Reading a nanobody interface on a PadR N-terminal domain, one trial at a time

A tryptophan surrounded by acidic side chains is the most distinctive feature of this site. The target is the Transcription regulator PadR N-terminal domain-containing protein, and the binder is a nanobody, a single antibody domain that reaches its target mainly through three loops, CDR1, CDR2 and CDR3. No structure here was solved and no binding was measured; both come from computation.

Target sequence: MKESQLLKGVLEGCVLEIISKKAIYGYELIQSLKEMGFDKIVAGTIYPLLQKLEKQGIIYGEMRPSPDGPDRKYFSLSDAGKERLGEFWDQWQELVTKVERIKKEGKEW

Starting nanobody: QVQLVESGGGLVQAEGSLRLSCLVSGDLFATKSVGWYRQAPGKQREFVARISWFGQPLYADSVRGRFTISKDNSKKTLYLQMGSLQPEDTAVYYCRLGASSSYWGQGTQVTVSS

Co-folded model of the target and the binder:
């Protein structure tokens, strides 16, 4: 399985987590993902995801002045986005538990 | 069996404070997120605050800065410290354990008079 297929299941949750910490614009989000070890993340993956989340009302954007350049669109979680993020972390914990149980109990086969 | 019991509701004047508690039975408290929701008469139940199983809080925009969520895993108790209360905070407050597969308390009434 390629890393990109495995990442597909969790990327939205990672993006929502980063946005939950502070309002952030797209380039800054991409750099944050790279700093966390997602070295191959590119704008062509992230911006369509941000557009989808905004259309769904999960995040909302606001143009703000930037001290270091032109005005930028900053994203924040809506209340629905905060709920989606909570669901992601619970689902992640459940998935990890199930996968680890298969690994442990598979030894007995 | 999981049971959630809210307490601490009551009548309070505007700008006042109130502390809600939710005692959770069973072993799931430390492994699932826990949170508070509220429902005013004639309105949909709405998210108030949630704390993840690893301790990260999130707040609805309408309560951020006024409410503080916390939990004590050893006492299996979830808390909501509510400050600067306004009449629009009047609602039944519900404790929730989990997200997709979740458990709810029966609620505690909070009434804020002007």
């Amino acid at each position: 399985m390629k890393e990109s297929q495995l990442l597909k299941g969790v990327l939205e949750g990672c993006v929502l987590e980063i946005i939950s910490k502070k309002a952030i614009y797209g380039y800054e989000l991409i750099q944050s993902l790279k700093e966390m070890g997602f070295d191959k993340i590119v704008a062509g993956t992230i911006y369509p995801l941000l557009q989808k989340l905004e259309k769904q009302g999960i995040i909302y954007g606001e143009m703000r002045p930037s001290p270091d350049g032109p005005d930028r669109k900053y994203f924040s979680l809506s209340d629905a986005g905060k709920e989606r993020l909570g669901e992601f972390w619970d689902q992640w914990q459940e998935l990890v538990t199930k996968v680890e149980r298969i690994k442990k109990e598979g030894k007995e086969w | 069996q999981v049971q959630l019991v809210e307490s601490g509701g009551g009548l309070v004047q505007a700008e006042g404070s109130l502390r809600l508690s939710c005692l959770v039975s069973g072993d799931l408290f430390a492994t699932k997120s826990v949170g508070w929701y509220r429902q005013a008469p004639g309105k949909q139940r709405e998210f108030v605050a949630r704390i993840s199983w690893f301790g990260q809080p999130l707040y609805a925009d309408s309560v951020r800065g006024r409410f503080t969520i916390s939990k004590d895993n050893s006492k299996k108790t979830l808390y909501l410290q509510m400050g600067s209360l306004q009449p629009e905070d009047t609602a039944v407050y519900y404790c929730r354990l989990g997200a997709s597969s979740s458990y709810w308390g029966q609620g505690t009434q909070v009434t804020v008079s002007s």

Residues are numbered sequentially along each chain. The tryptophan is the target's W89. Most of the surface around it is helical, and acids are plentiful: E83, E87, D90 and E94, with E17 on another helix. K82 supplies a positive charge, while L85 and G86 offer less polar ground. In the starting model, the binder's F54 in CDR2 lay against W89, and its L58 rested on K82 and L85. S33 in CDR1 hydrogen-bonded to D90 through both its backbone and its side chain. In CDR3, A99 touched E87 and S100 hydrogen-bonded to Q91. From the framework, D61 formed a salt bridge with K82, and Y37 and F47 added contacts around E83. Each trial below was compared with the parent, meaning the best design up to that point.

Trial 1 made the edit S33I in CDR1. Predicted binding was far weaker, and the parent stayed in place. S33 had made two hydrogen bonds to the target's D90, one from its backbone and one from its side chain. With I33 the model gave no dependable placement of the binder, so there are no new contacts to compare. A likely reason is that isoleucine is bulkier and its side chain cannot hydrogen-bond to an acid.

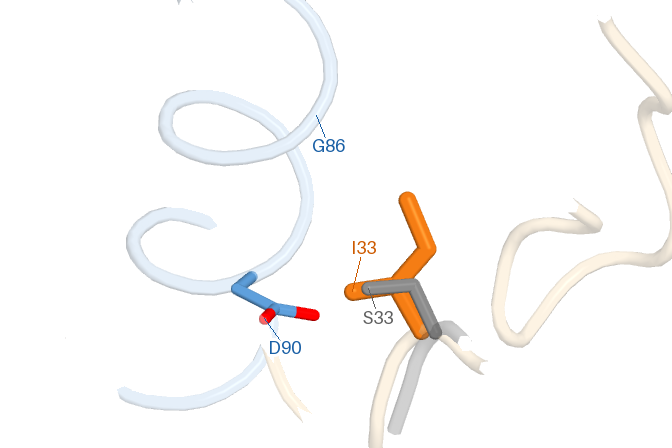
S33I in close-up, with the old side chain gray, the new one orange and the target's G86 and D90 blue. Each close-up shows one of several predicted models, with close polar atoms joined by dashes; the text counts only contacts that most of the models share.

Trial 2 made the edit L58P, in CDR2. It was predicted to destabilize the complex severely, so L58 was kept. The leucine had lain against the target's K82 and L85, and the model with P58 did not settle into a reliable arrangement. Proline is smaller and more rigid than leucine, which may have cost the apolar contact with L85.

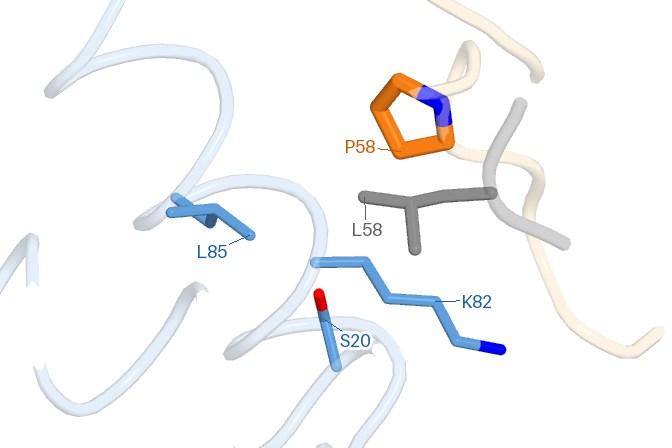
L58P in CDR2, with the target's S20, K82 and L85 drawn.

Trial 3 made the edit F54Y, also in CDR2. Predicted binding fell by a large margin, and the parent was unchanged. F54 had rested on the target's W89, one aromatic side chain against another. Tyrosine is still aromatic, yet the interface was no longer modelled with any certainty. The added hydroxyl is the only chemical difference, so its polarity or size was probably unwelcome beside W89.

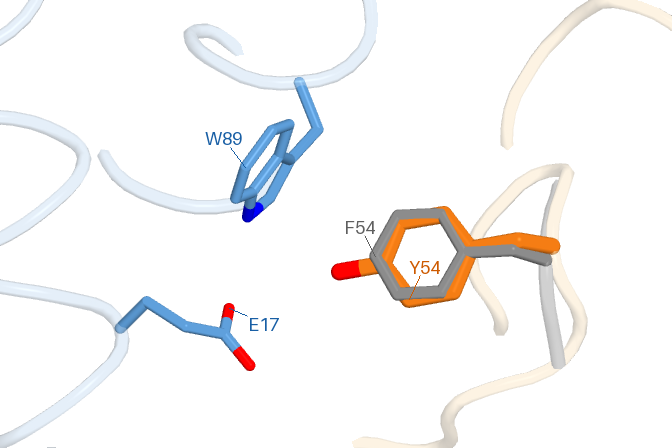
F54Y near the target's E17 and W89.

Trial 4 combined two edits, Y59V in CDR2 and S100T in CDR3. Together they were predicted to stabilize the complex, and both were carried into the new parent. Residue 59 had bonded to the target's K82 through its backbone, and V59 kept that bond despite its very different side chain. At position 100, serine's hydrogen bond to Q91 gave way to threonine resting against the same residue. Threonine's extra methyl group may have helped there, but the trial cannot divide the credit between the two edits.

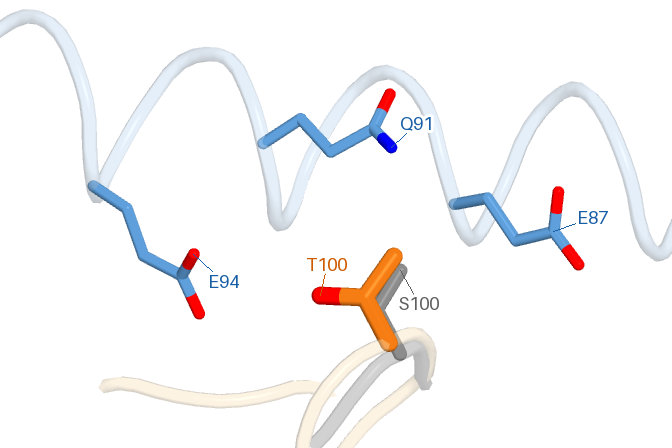
S100T in CDR3, with the target's E87, Q91 and E94 drawn.

Trial 5 made the edit Q56H in CDR2. Predicted binding was stronger, and H56 joined the parent. In that parent Q56 had hydrogen-bonded to the target's E17, and H56 did the same. Nearby, W53 gained contact with W89, while L58 lost its contact with L85. One plausible reason for the gain is that histidine can carry a positive charge, which would suit an acidic partner better than neutral glutamine.

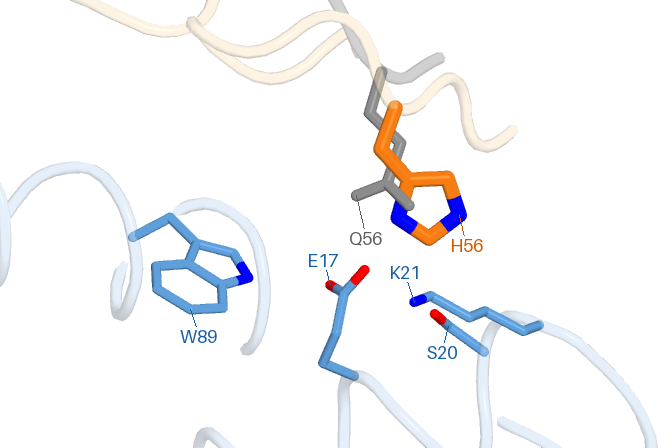
Q56H facing the target's E17, S20, K21 and W89.

Trial 6 returned to position 54 with the edit F54L. The predicted loss was again large, and F54 remained. The phenylalanine had been lying against the target's W89; with leucine, no trustworthy interface was modelled. Leucine is apolar but not aromatic, so apolar character alone seems not to be enough beside this tryptophan.

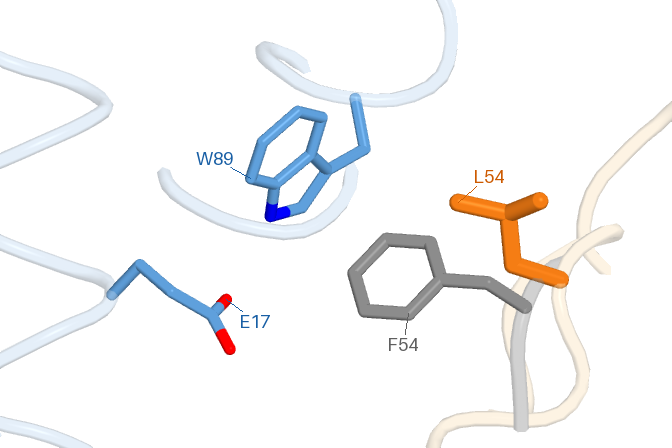
F54L near the target's E17 and W89.

Trial 7 paired K32R in CDR1 with P57A in CDR2. Predicted binding was essentially unchanged, and neither edit was carried forward. K32 had formed a salt bridge with the target's E94, and R32 formed the same one. Position 57 had no lasting contact with the target before or after. L58 picked up S20 while W53 lost W89. The preserved positive charge at position 32 probably explains much of the even result.

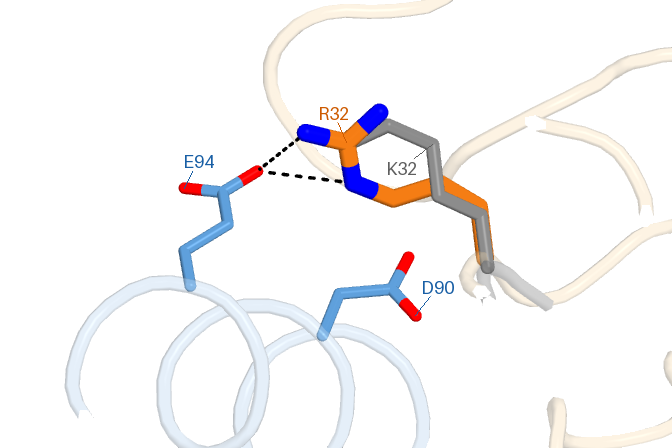
K32R with the target's D90 and E94 drawn.

Trial 8 made two edits in CDR3, G98D and T100Q. The pair was predicted to destabilize the complex badly, and the parent stood. G98 had only grazed the target's D90, and T100 had rested on Q91. With both changed, the model found no dependable way to seat the binder. D98 would bring a negative charge close to D90, a likely source of repulsion, but the trial does not show how much T100Q contributed.

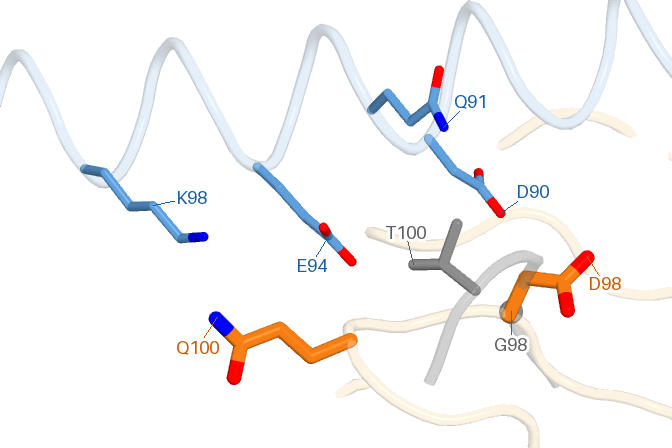
G98D and T100Q laid onto the earlier design's pose, with the target's D90, Q91, E94 and K98 drawn.

Trial 9 made the edit R50L in CDR2. Predicted binding was stronger, and L50 entered the parent. R50 had made only glancing contact with the target's E83 and G86, despite its charge being opposite to that of E83. L50 lay firmly against G86, and L58 regained its contact with L85. The apolar side chain probably suited this patch better than a charge that had found no firm partner.

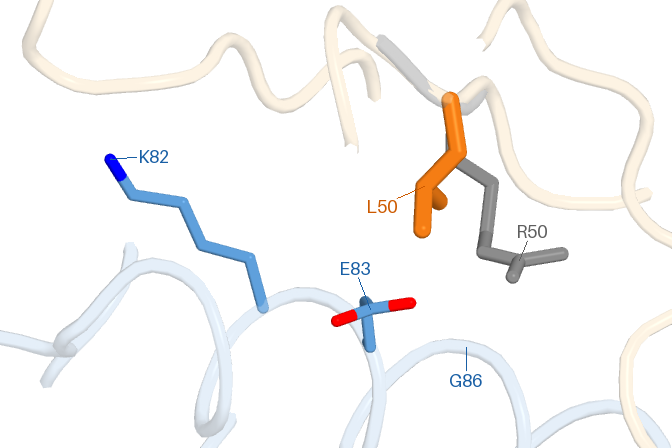
R50L with the target's K82, E83 and G86 drawn.

Trial 10 combined H56Q in CDR2 with T100Y in CDR3. Predicted binding was weaker, and both edits were dropped. Q56 hydrogen-bonded to the target's E17 and S20, where H56 had bonded to E17 alone. Y100 touched E87, D90 and Q91 and hydrogen-bonded to E94, far more than T100's contact with Q91. The contacts therefore do not explain the loss. Giving up histidine's possible positive charge near E17 may have played a part, but the two effects cannot be separated.

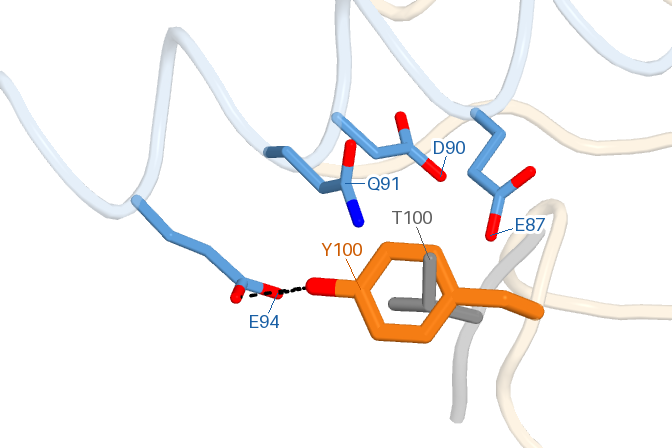
T100Y in CDR3, with the target's E87, D90, Q91 and E94 drawn.

Trial 11 made the edit W53Y in CDR2. It left predicted binding about level, so W53 was retained. The tryptophan had touched the target's W89 and Q93 and hydrogen-bonded to the backbone of W89. Y53 touched the same two residues but made its hydrogen bond to Q93 instead. Both side chains are aromatic and able to hydrogen-bond, which may be why one could stand in for the other.

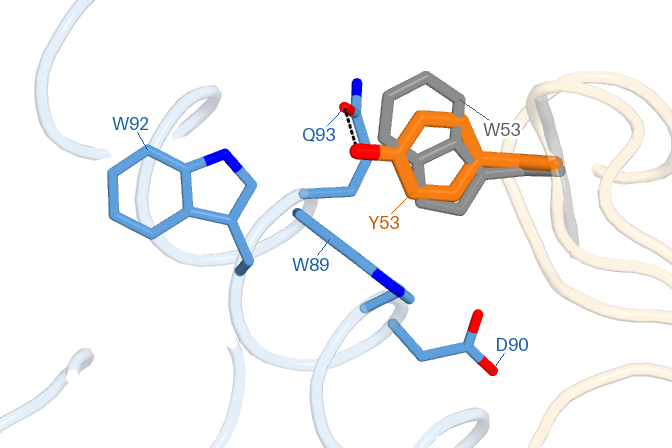
W53Y near the target's W89, D90, W92 and Q93.

Trial 12 made the edit S33N in CDR1. The complex was predicted to be less stable, and S33 stayed. N33 kept the backbone hydrogen bond to the target's D90 but lost the one from the side chain. In exchange it bonded to the backbone of G86 and rested on G86 and D90, while A99 also touched D90. Losing the side-chain bond to D90 may have cost more than the new contacts returned, though the contact list alone does not settle it.

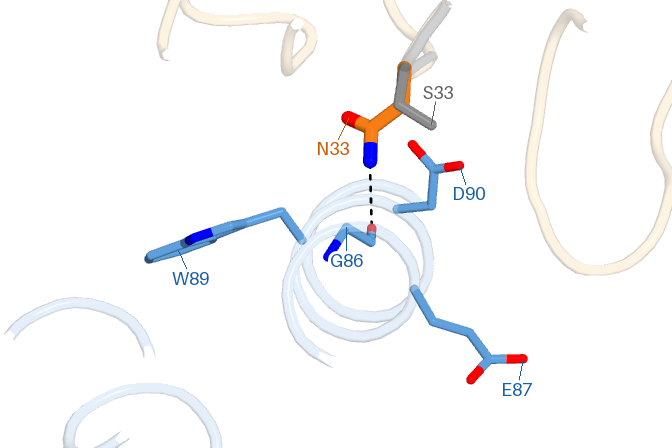
S33N with the target's G86, E87, W89 and D90 drawn.

Trial 13 made the edit L50E in CDR2. Predicted binding was weaker, and L50 was kept. The leucine had rested on the target's G86; E50 only skimmed K82 and G86, and L58 lost its contact with L85. Glutamate swaps an apolar side chain for a negative charge in a largely acidic neighborhood, a probable reason for the decline.

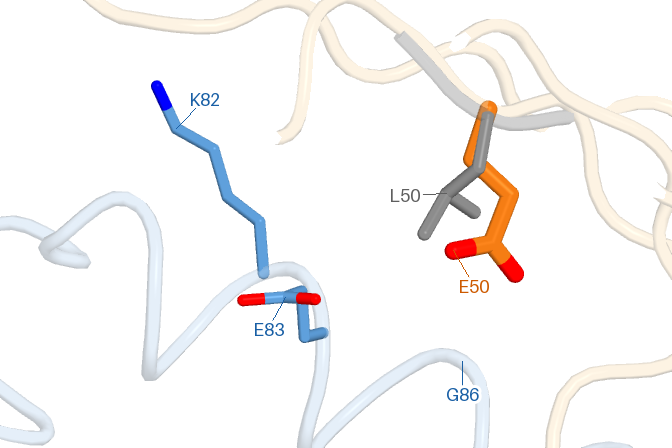
L50E with the target's K82, E83 and G86 drawn.

Trial 14 made two CDR2 edits, F54R and V59N. Together they were predicted to weaken binding greatly, and the parent was unchanged. R54 held no lasting contact with the target, so the one F54 had made with W89 was gone. N59 kept the backbone hydrogen bond to K82. The lost aromatic contact is the more visible damage, but V59N was not tested alone.

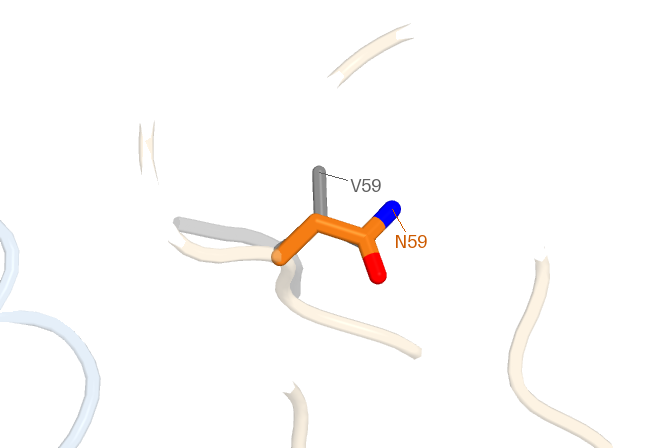
V59N in CDR2, with no target residue close enough to be drawn.

Trial 15 made the edit S52L in CDR2. Predicted binding barely moved, and S52 remained. The serine had no lasting contact with the target, whereas L52 lay against L85 and W89. H56 also reached K21, and A99 reached G86, but L50 lost its own contact with G86. That loss may have offset the new apolar contacts.

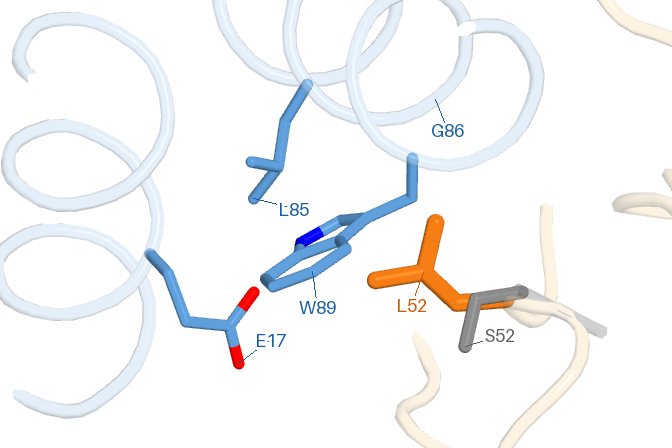
S52L near the target's E17, L85, G86 and W89.

Trial 16 made the edit K32Y in CDR1. Predicted binding was much the same, and K32 was kept. Its salt bridge with the target's E94 became a hydrogen bond from Y32, which also touched D90 and Q93; T31 touched Q93 too. In CDR3, however, A99 lost both its contact with E87 and its backbone bond to D90, and T100 lost Q91. Gains in CDR1 and losses in CDR3 may have roughly cancelled.

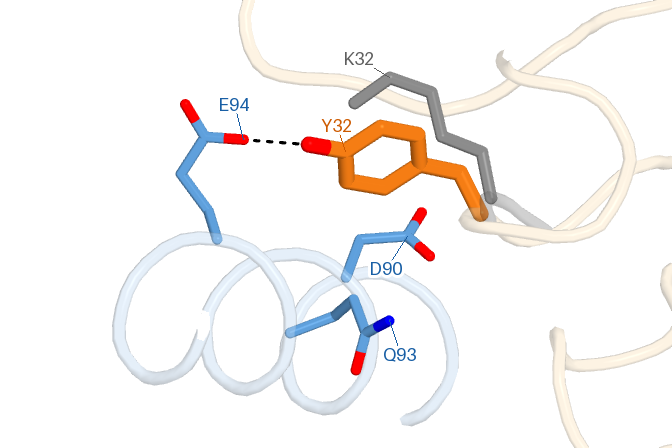
K32Y with the target's D90, Q93 and E94 drawn.

The best design overall was therefore the parent formed in trial 9. It differs from the start by Y59V, S100T, Q56H and R50L, and its predicted binding is far stronger than the starting nanobody's.

Final nanobody: QVQLVESGGGLVQAEGSLRLSCLVSGDLFATKSVGWYRQAPGKQREFVALISWFGHPLVADSVRGRFTISKDNSKKTLYLQMGSLQPEDTAVYYCRLGATSSYWGQGTQVTVSS

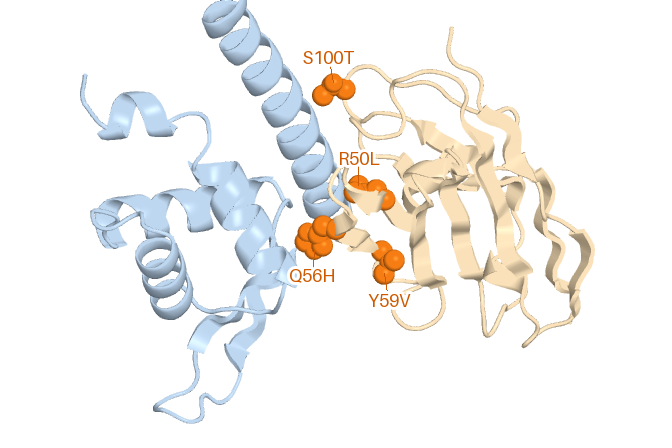
The whole final complex, with the target pale blue, the binder pale orange and the side chains that differ from the start shown as orange spheres.

What the predictions favor at this site is an aromatic and apolar core with well-placed polar contacts around it. Position 54 should stay phenylalanine to meet W89: tyrosine and leucine each brought large predicted losses, as did arginine when paired with V59N. Position 58 favors leucine over proline, against K82 and L85. Position 50 favors leucine near G86, ahead of either arginine or glutamate.

Around that core, position 33 wants a small side chain that can hydrogen-bond to D90; serine did better than isoleucine or asparagine. Position 56 favors histidine over glutamine opposite E17. Position 32 is more forgiving: lysine and tyrosine both engaged E94 with similar predicted results, as did arginine alongside P57A. Position 53 accepted tryptophan or tyrosine, and position 52 gained nothing clear from leucine.

Other lessons are less certain. Threonine at 100 and valine at 59 arrived together, and later changes at both positions were also made in pairs, so their separate worth is unknown. The framework's D61, with its salt bridge to K82, and Y37 and F47, around E83, were never varied; keeping them is cautious rather than proven. The main things to avoid are new negative charges facing the acidic helices, polar or non-aromatic replacements against W89, and the assumption that more contacts must mean stronger predicted binding.